The starting design is a 71-residue, three-helix minibinder aimed at a putative MarR family transcriptional regulator from Gordonia.

Starting design: SELEQRMGVYNEVLREAIRENPDLTPKQRLAVVFQMQDRMLQLMDNGKSPEEARKDLQKFAKELIEEIRSE

Target: MAITLATTIVAVSVSGEVMSTVHEDSGRTLSDSEREVWRSFVNGGWALLAAVNAQLSTRGVTQADFRVLEVLADSRERSISELSDTVHIRVSTMSRQVGRLVDDGSLERVENHADGRQRFVRITDHGLEVFAGYARIRDDLICRLVIDPLTPEEFRTLGEAFRKISDRIADSAIESAD

Backbone model:
């Protein structure tokens, strides 16, 4: 949750102009106070992502690798195309990344799948152990860096705020697709 | 601050890359945003100076967009 939130904050902070399908230009600009709060969101998001990435990198795992393992730890099996869409990485990049994770034993290819036109992968027991170890590190950092400095009310409000933002973005995408 | 400098580098390189490639689809632009984010995190972890990071990100963005266009 918190890492996905930090990733979203950073992505939104610089992609508002590049995500033109989300909304039309209203001509509005941020007030000075709104800009200050937004800068705090952006700085906090980058700081959190950097802290988690530094800890994961000491163990030879990138943030990108962790996102793939996380998805497959939840669902056990996905096509490379589904993974690409879920984590917003090009199919060709995902295929190479999956190949590395298969080579180190964290993932395996699913042979003789009923849908032979798509390539499926699943997480191995070794991959689940790798994921669990890194998830403990991430959760410890989230507790120390996000949970502890906030009141329970602040944390709930933050979660609700991002749910509202996520819903608004999803609604805009549906309207644009029509 | 040092974090703000690196955020500035990321923002400047990303904006220029998107401006120079206005024909990217929204999905392609999002992929550029996320993959550049991952690259910037690696550069910060490796202790690259802002100038080194800028050059690396510029090259990375160009190569990434060329790969996207070849798909």
């Amino acid at each position: 949750m918190a890492i996905t939130l930090a990733t979203t904050i950073v992505a939104v902070s610089v992609s508002g102009e590049v995500m033109s399908t989300v909304h039309e230009d209203s001509g509005r600009t941020l007030s000075d106070s709104e800009r200050e709060v937004w800068r705090s969101f952006v700085n906090g998001g980058w700081a959190l992502l950097a802290a988690v990435n530094a800890q994961l990198s000491t163990r030879g795992v990138t943030q990108a690798d962790f996102r793939v393992l996380e998805v497959l730890a939840d669902s056990r099996e996905r096509s490379i195309s589904e993974l690409s869409d879920t984590v917003h990485i090009r199919v060709s990049t995902m295929s190479r990344q999956v190949g590395r994770l298969v080579d180190d034993g964290s993932l395996e290819r699913v042979e003789n799948h009923a849908d032979g036109r798509q390539r499926f992968v699943r997480i191995t027991d070794h991959g689940l152990e790798v994921f669990a170890g890194y998830a403990r590190i991430r959760d410890d950092l989230i507790c120390r860096l996000v949970i502890d400095p906030l009141t329970p009310e602040e944390f709930r409000t933050l979660g609700e705020a991002f749910r509202k933002i996520s819903d608004r973005i999803a609604d805009s995408a549906i309207e644009s697709a029509d | 601050s040092e974090l703000e400098q690196r955020m500035g580098v990321y923002n400047e390189v990303l904006r220029e890359a998107i401006r120079e490639n206005p024909d990217l689809t929204p999905k392609q632009r999002l992929a550029v945003v996320f993959q550049m984010q991952d690259r910037m995190l690696q550069l910060m972890d490796n202790g690259k100076s802002p100038e080194e990071a800028r050059k690396d990100l510029q090259k990375f963005a160009k190569e990434l967009i060329e790969e996207i266009r070849s798909e």

Binder helix 1 lies against a hydrophobic surface including target V14, V18 and W46. Helix 2 runs from target H88 to L49 and S57, forming salt bridges with D85 and R67, while helix 3 and the tail meet target R90. All structures and effects on binding described here come from computer prediction, not from experiment.

What happens with Q35E, in the middle of binder helix 2?

Prediction: The variant is predicted to bind far better and becomes the incumbent, the design on which further substitutions are made. Glutamine only grazes target I89, R90 and T93. Glutamate rests against I89 and T93, hydrogen-bonds to T93 and the R90 backbone, and forms a salt bridge with R90. Adding negative charge at the same side-chain length probably turns a loose contact into an anchor.

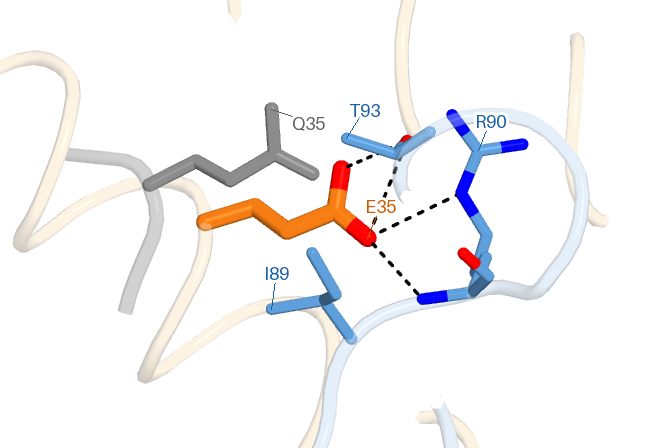
Q35E beside target I89, R90 and T93, with the old side chain gray, the new one orange and target residues blue. Only one of the repeated predictions is pictured each time, with dashes for its possible hydrogen bonds; the text goes by what most predictions agree on, which may be fewer bonds.

How does N11Q/L30T/V33I/S70A, spread over all three helices, compare?

Prediction: Expected affinity is about the same, so the incumbent stays. Binder positions 30 and 33 still meet target H88 and V14, respectively, position 11 remains peripheral, and position 70 has no lasting partner.

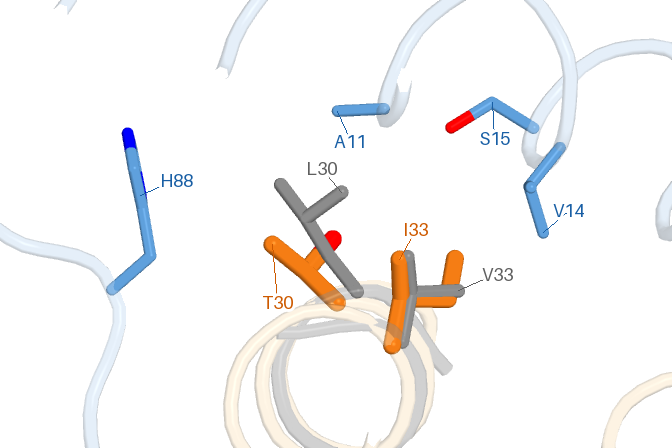
V33I and L30T near target A11, V14 and H88.

What about Y10R/L30H/E35D/L41N, in helices 1 and 2?

Prediction: This set is expected to reduce affinity sharply and is dropped. The variant cannot be placed reliably, so its contacts are unknown. It replaces side chains that cover target V14, W46, H88 and L49 with more polar ones and shortens the acid reaching target R90. Any of these could contribute.

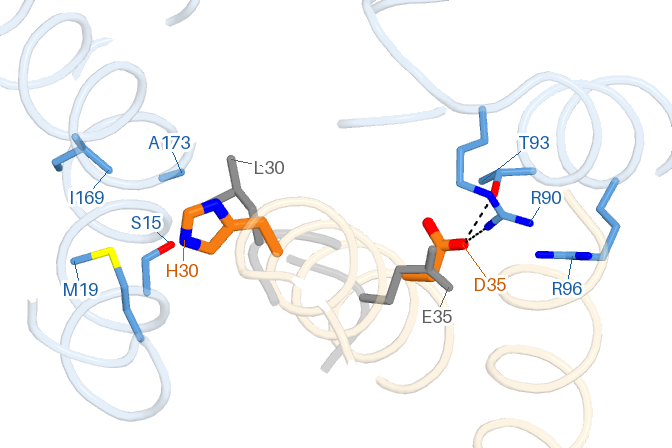
E35D and L30H, with target residues including R90, T93 and R96.

Does M7L in helix 1 make a difference?

Prediction: Modelled binding is essentially unchanged, and methionine stays. Leucine loses target V42 but keeps N43 and W46, suggesting that either hydrophobic side chain serves here.

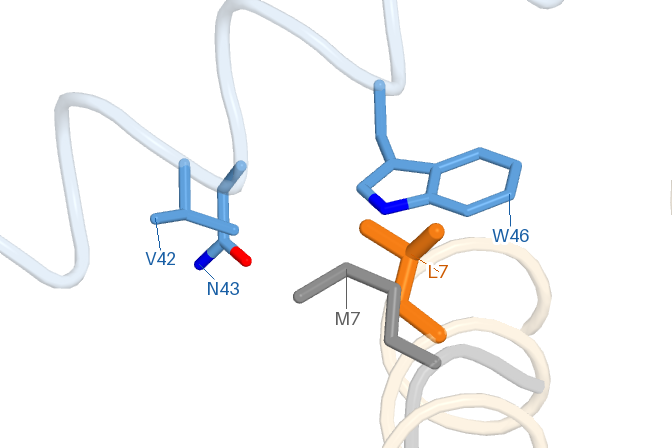
M7L beside target V42, N43 and W46.

And L3N/I18L, at opposite ends of helix 1?

Prediction: The pair is predicted to bind about equally well and is not retained. Asparagine gives up leucine's contacts with target W46 and A47, while binder positions 14 and 18 loosen against target V18. These contacts appear to contribute little.

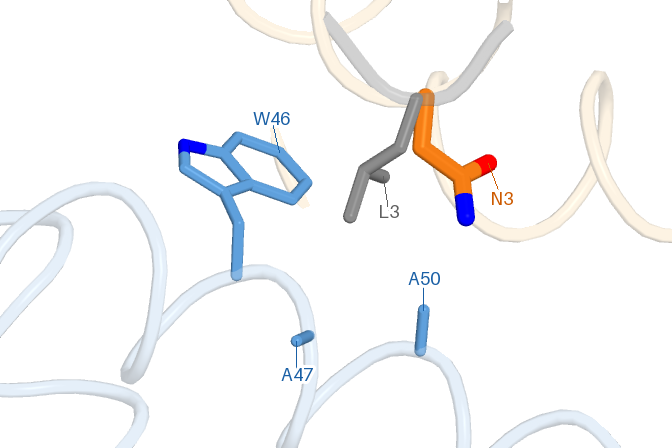
L3N near target W46, A47 and A50.

What follows from M7Y/L14Y/I18L/L30Q?

Prediction: The variant is predicted to bind worse, leaving the incumbent in place. On helix 1, Y7 loses target N43, and positions 14 and 18 lose target V18. On helix 2, Q30 adds a hydrogen bond to target H88, but L41 leaves target Q63. The bulky tyrosines may shift how the binder sits, though neither is tested alone.

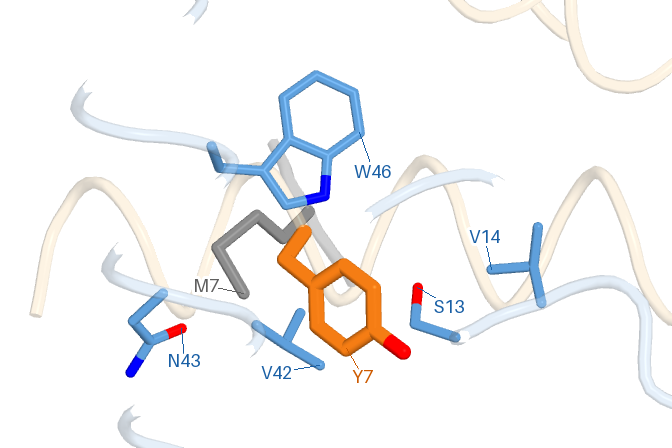
M7Y among target V14, V42, N43 and W46.

How does helix 2 respond to F34S/D45L?

Prediction: Computed affinity holds roughly level, and the incumbent stands. Serine gives up the ring's contacts with target T7 and A11 but hydrogen-bonds to the target H88 backbone. Leucine trades hydrogen bonds to target N53 and S57 for simple contact with S57. Gains and losses may cancel.

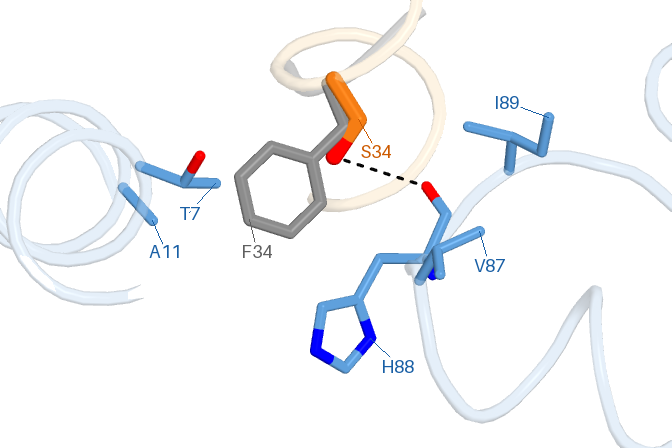
F34S near target T7, A11 and H88.

What does F34N/Q37M do on the same helix?

Prediction: It is expected to enhance affinity and becomes the incumbent. Binder N34 exchanges the ring's packing for hydrogen bonds to the backbone of target V87 and H88. Binder M37 keeps target V10 and L49 and adds W46, while binder A31 gains target I89. An amide plausibly suits exposed backbone, and methionine a greasy patch, but their contributions cannot be separated.

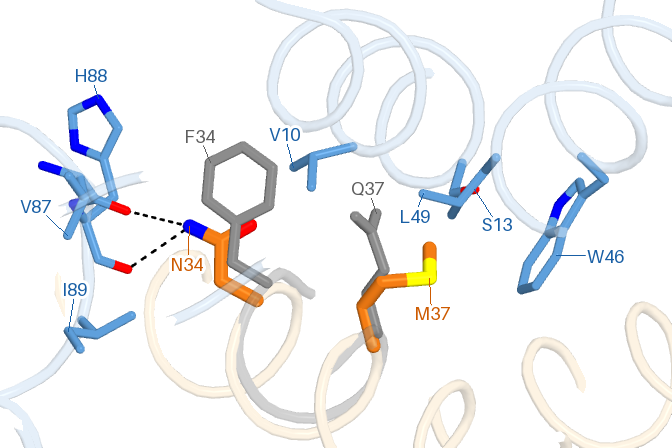
Q37M and F34N with target V10, W46, L49, V87 and H88.

What if the binder carries R15M/E35K?

Prediction: It is predicted to bind far worse and is discarded. No trustworthy bound arrangement emerges. The substitutions remove the binder's salt-bridge partners for target E17 and R90. Lysine would also bring positive charge beside R90, making repulsion a likely factor.

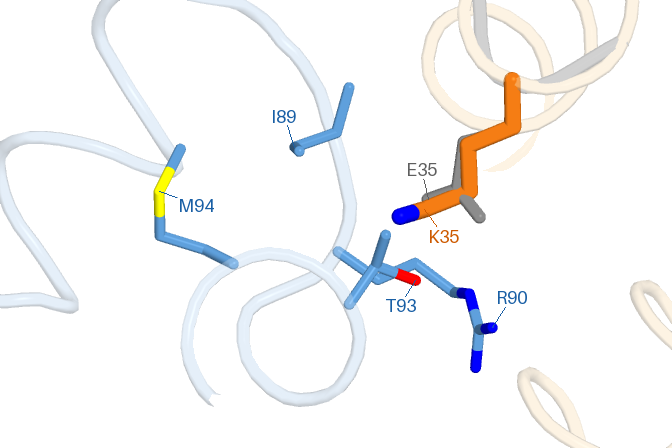
E35K laid onto the earlier design's pose, beside target I89, R90 and T93.

How does R15A/E71S, in helix 1 and the tail, fare?

Prediction: Reduced affinity is expected, so neither is kept. Alanine loses the salt bridge to target E17, and serine loses both the bridge to target R90 and the hydrogen bond to target S92. Binder L41 also slips from target Q63. Either missing charge pair could matter.

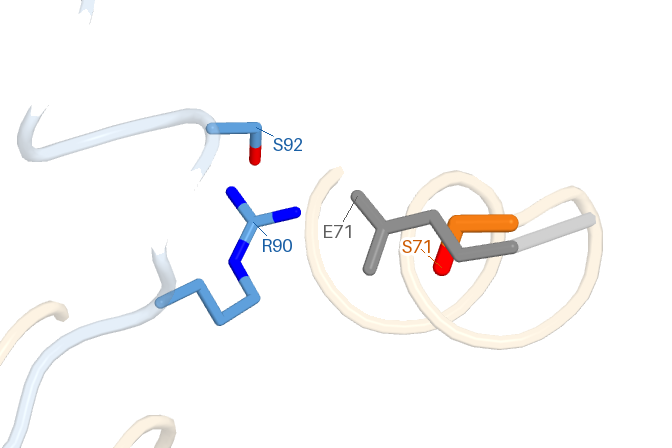
E71S near target R90 and S92.

What comes of L3N/M7L/N11Q/R15G, all in helix 1?

Prediction: This variant is predicted to bind better and takes over as incumbent. Binder N3 trades contact with target A47 for a hydrogen bond from its own backbone to target W46. L7 keeps target V42 and W46, and Q11 brushes target S13 and V42. Binder M44 gains W46 as Y10 leaves it. G15 forfeits the bridge to target E17, which suggests that E71 was the costlier loss in the previous variant. A small resettling around W46 may explain the gain, but no single substitution can be credited.

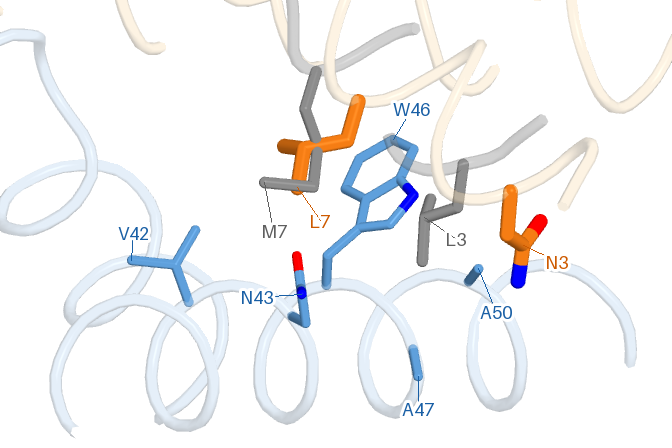
M7L and L3N beside target V42, W46 and A47.

Does R6Y, early in helix 1, change anything?

Prediction: Little changes in expected affinity, and arginine stays. Both side chains only skim target W46, so the new ring finds no substantial packing.

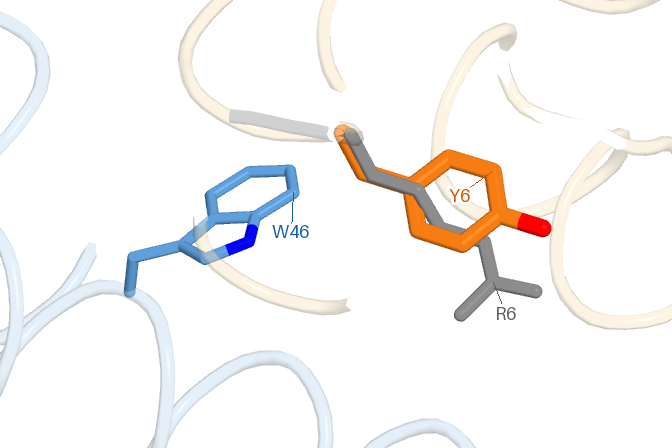
R6Y near target W46.

Where does R6T/L14R/R19F/R29L lead?

Prediction: The set is expected to reduce affinity greatly and is dropped. Binder R14 exchanges hydrophobic contact with target V14 for a salt bridge to target E17, and position 29 moves from target M19 to V18. T6 and F19 find no lasting partner. Elsewhere, binder N3, L7 and L41 lose target W46, V42 and L49, respectively. A charge at position 14 may displace helix 1, although this is not isolated.

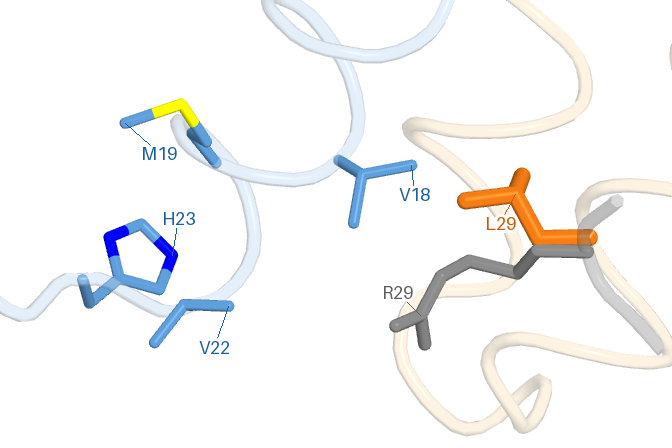
R29L near target V18, M19 and V22.

What does L30T in helix 2 do alone?

Prediction: The variant is predicted to bind much as before, so leucine remains. Threonine still rests against target H88, which apparently accepts a smaller neighbour.

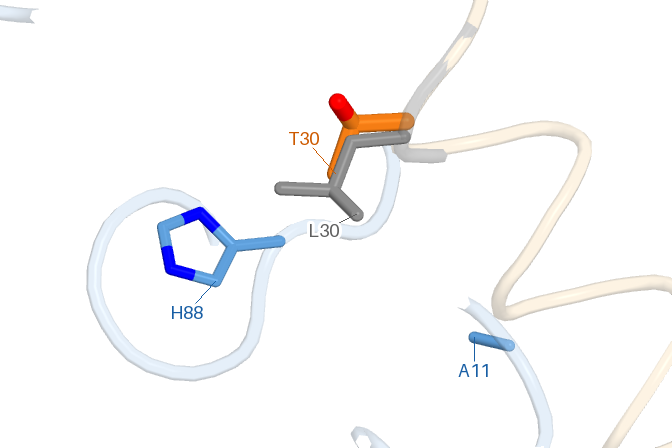
L30T beside target A11 and H88.

And what of L14A/P26E?

Prediction: Computed affinity hardly moves, and the incumbent stays. Alanine still reaches target V14, while E26, at the start of helix 2, has no stable partner. Binder Y10 regains target W46 and M37 shifts from target W46 and L49 to T7, changes that may offset each other.

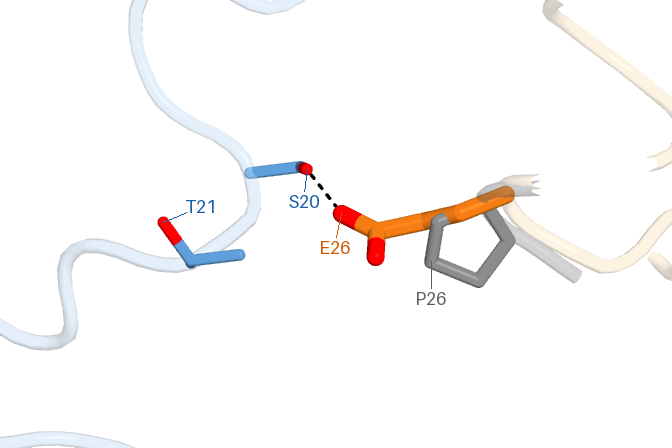
P26E near target S20 and T21.

The best design overall carries L3N/M7L/N11Q/R15G/F34N/Q35E/Q37M and is predicted to bind far better than the start, with a confidently modelled interface.

Final design: SENEQRLGVYQEVLGEAIRENPDLTPKQRLAVVNEMMDRMLQLMDNGKSPEEARKDLQKFAKELIEEIRSE

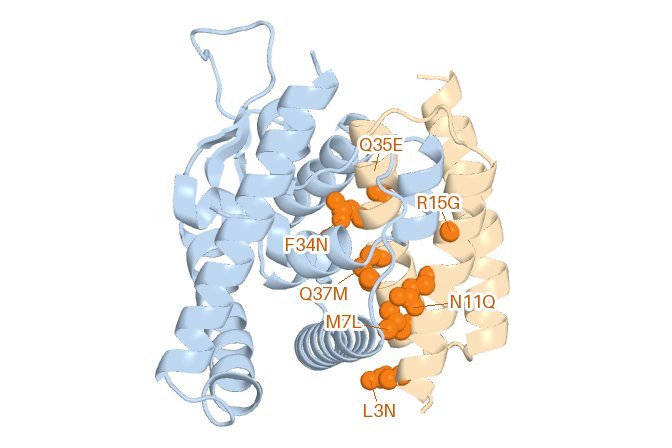
The final complex, with the target pale blue, the binder pale orange and side chains that differ from the start as orange spheres.

What does this target want from a binder?

Above all, the predictions favor glutamate at binder position 35, facing target R90 and T93, the only gain traced to a single substitution. Binder E67 and E71 also pair with R90, while binder K27 and D38, never varied, bridge to target D85 and R67. Asparagine at 34 against the target backbone and methionine at 37 against the W46 patch are favored together. Nonpolar side chains at binder positions 7, 14 and 41 cover target W46, V14 and L49, with methionine or leucine accepted at 7 and alanine tolerated at 14. Position 30 takes leucine or threonine.

The warnings are less certain because they come from combined substitutions. The predictions disfavor variants that shorten or reverse the acid at 35, remove the acid at 71, put tyrosines at 7 and 14, or bring charged or polar residues into positions 10, 14 and 41.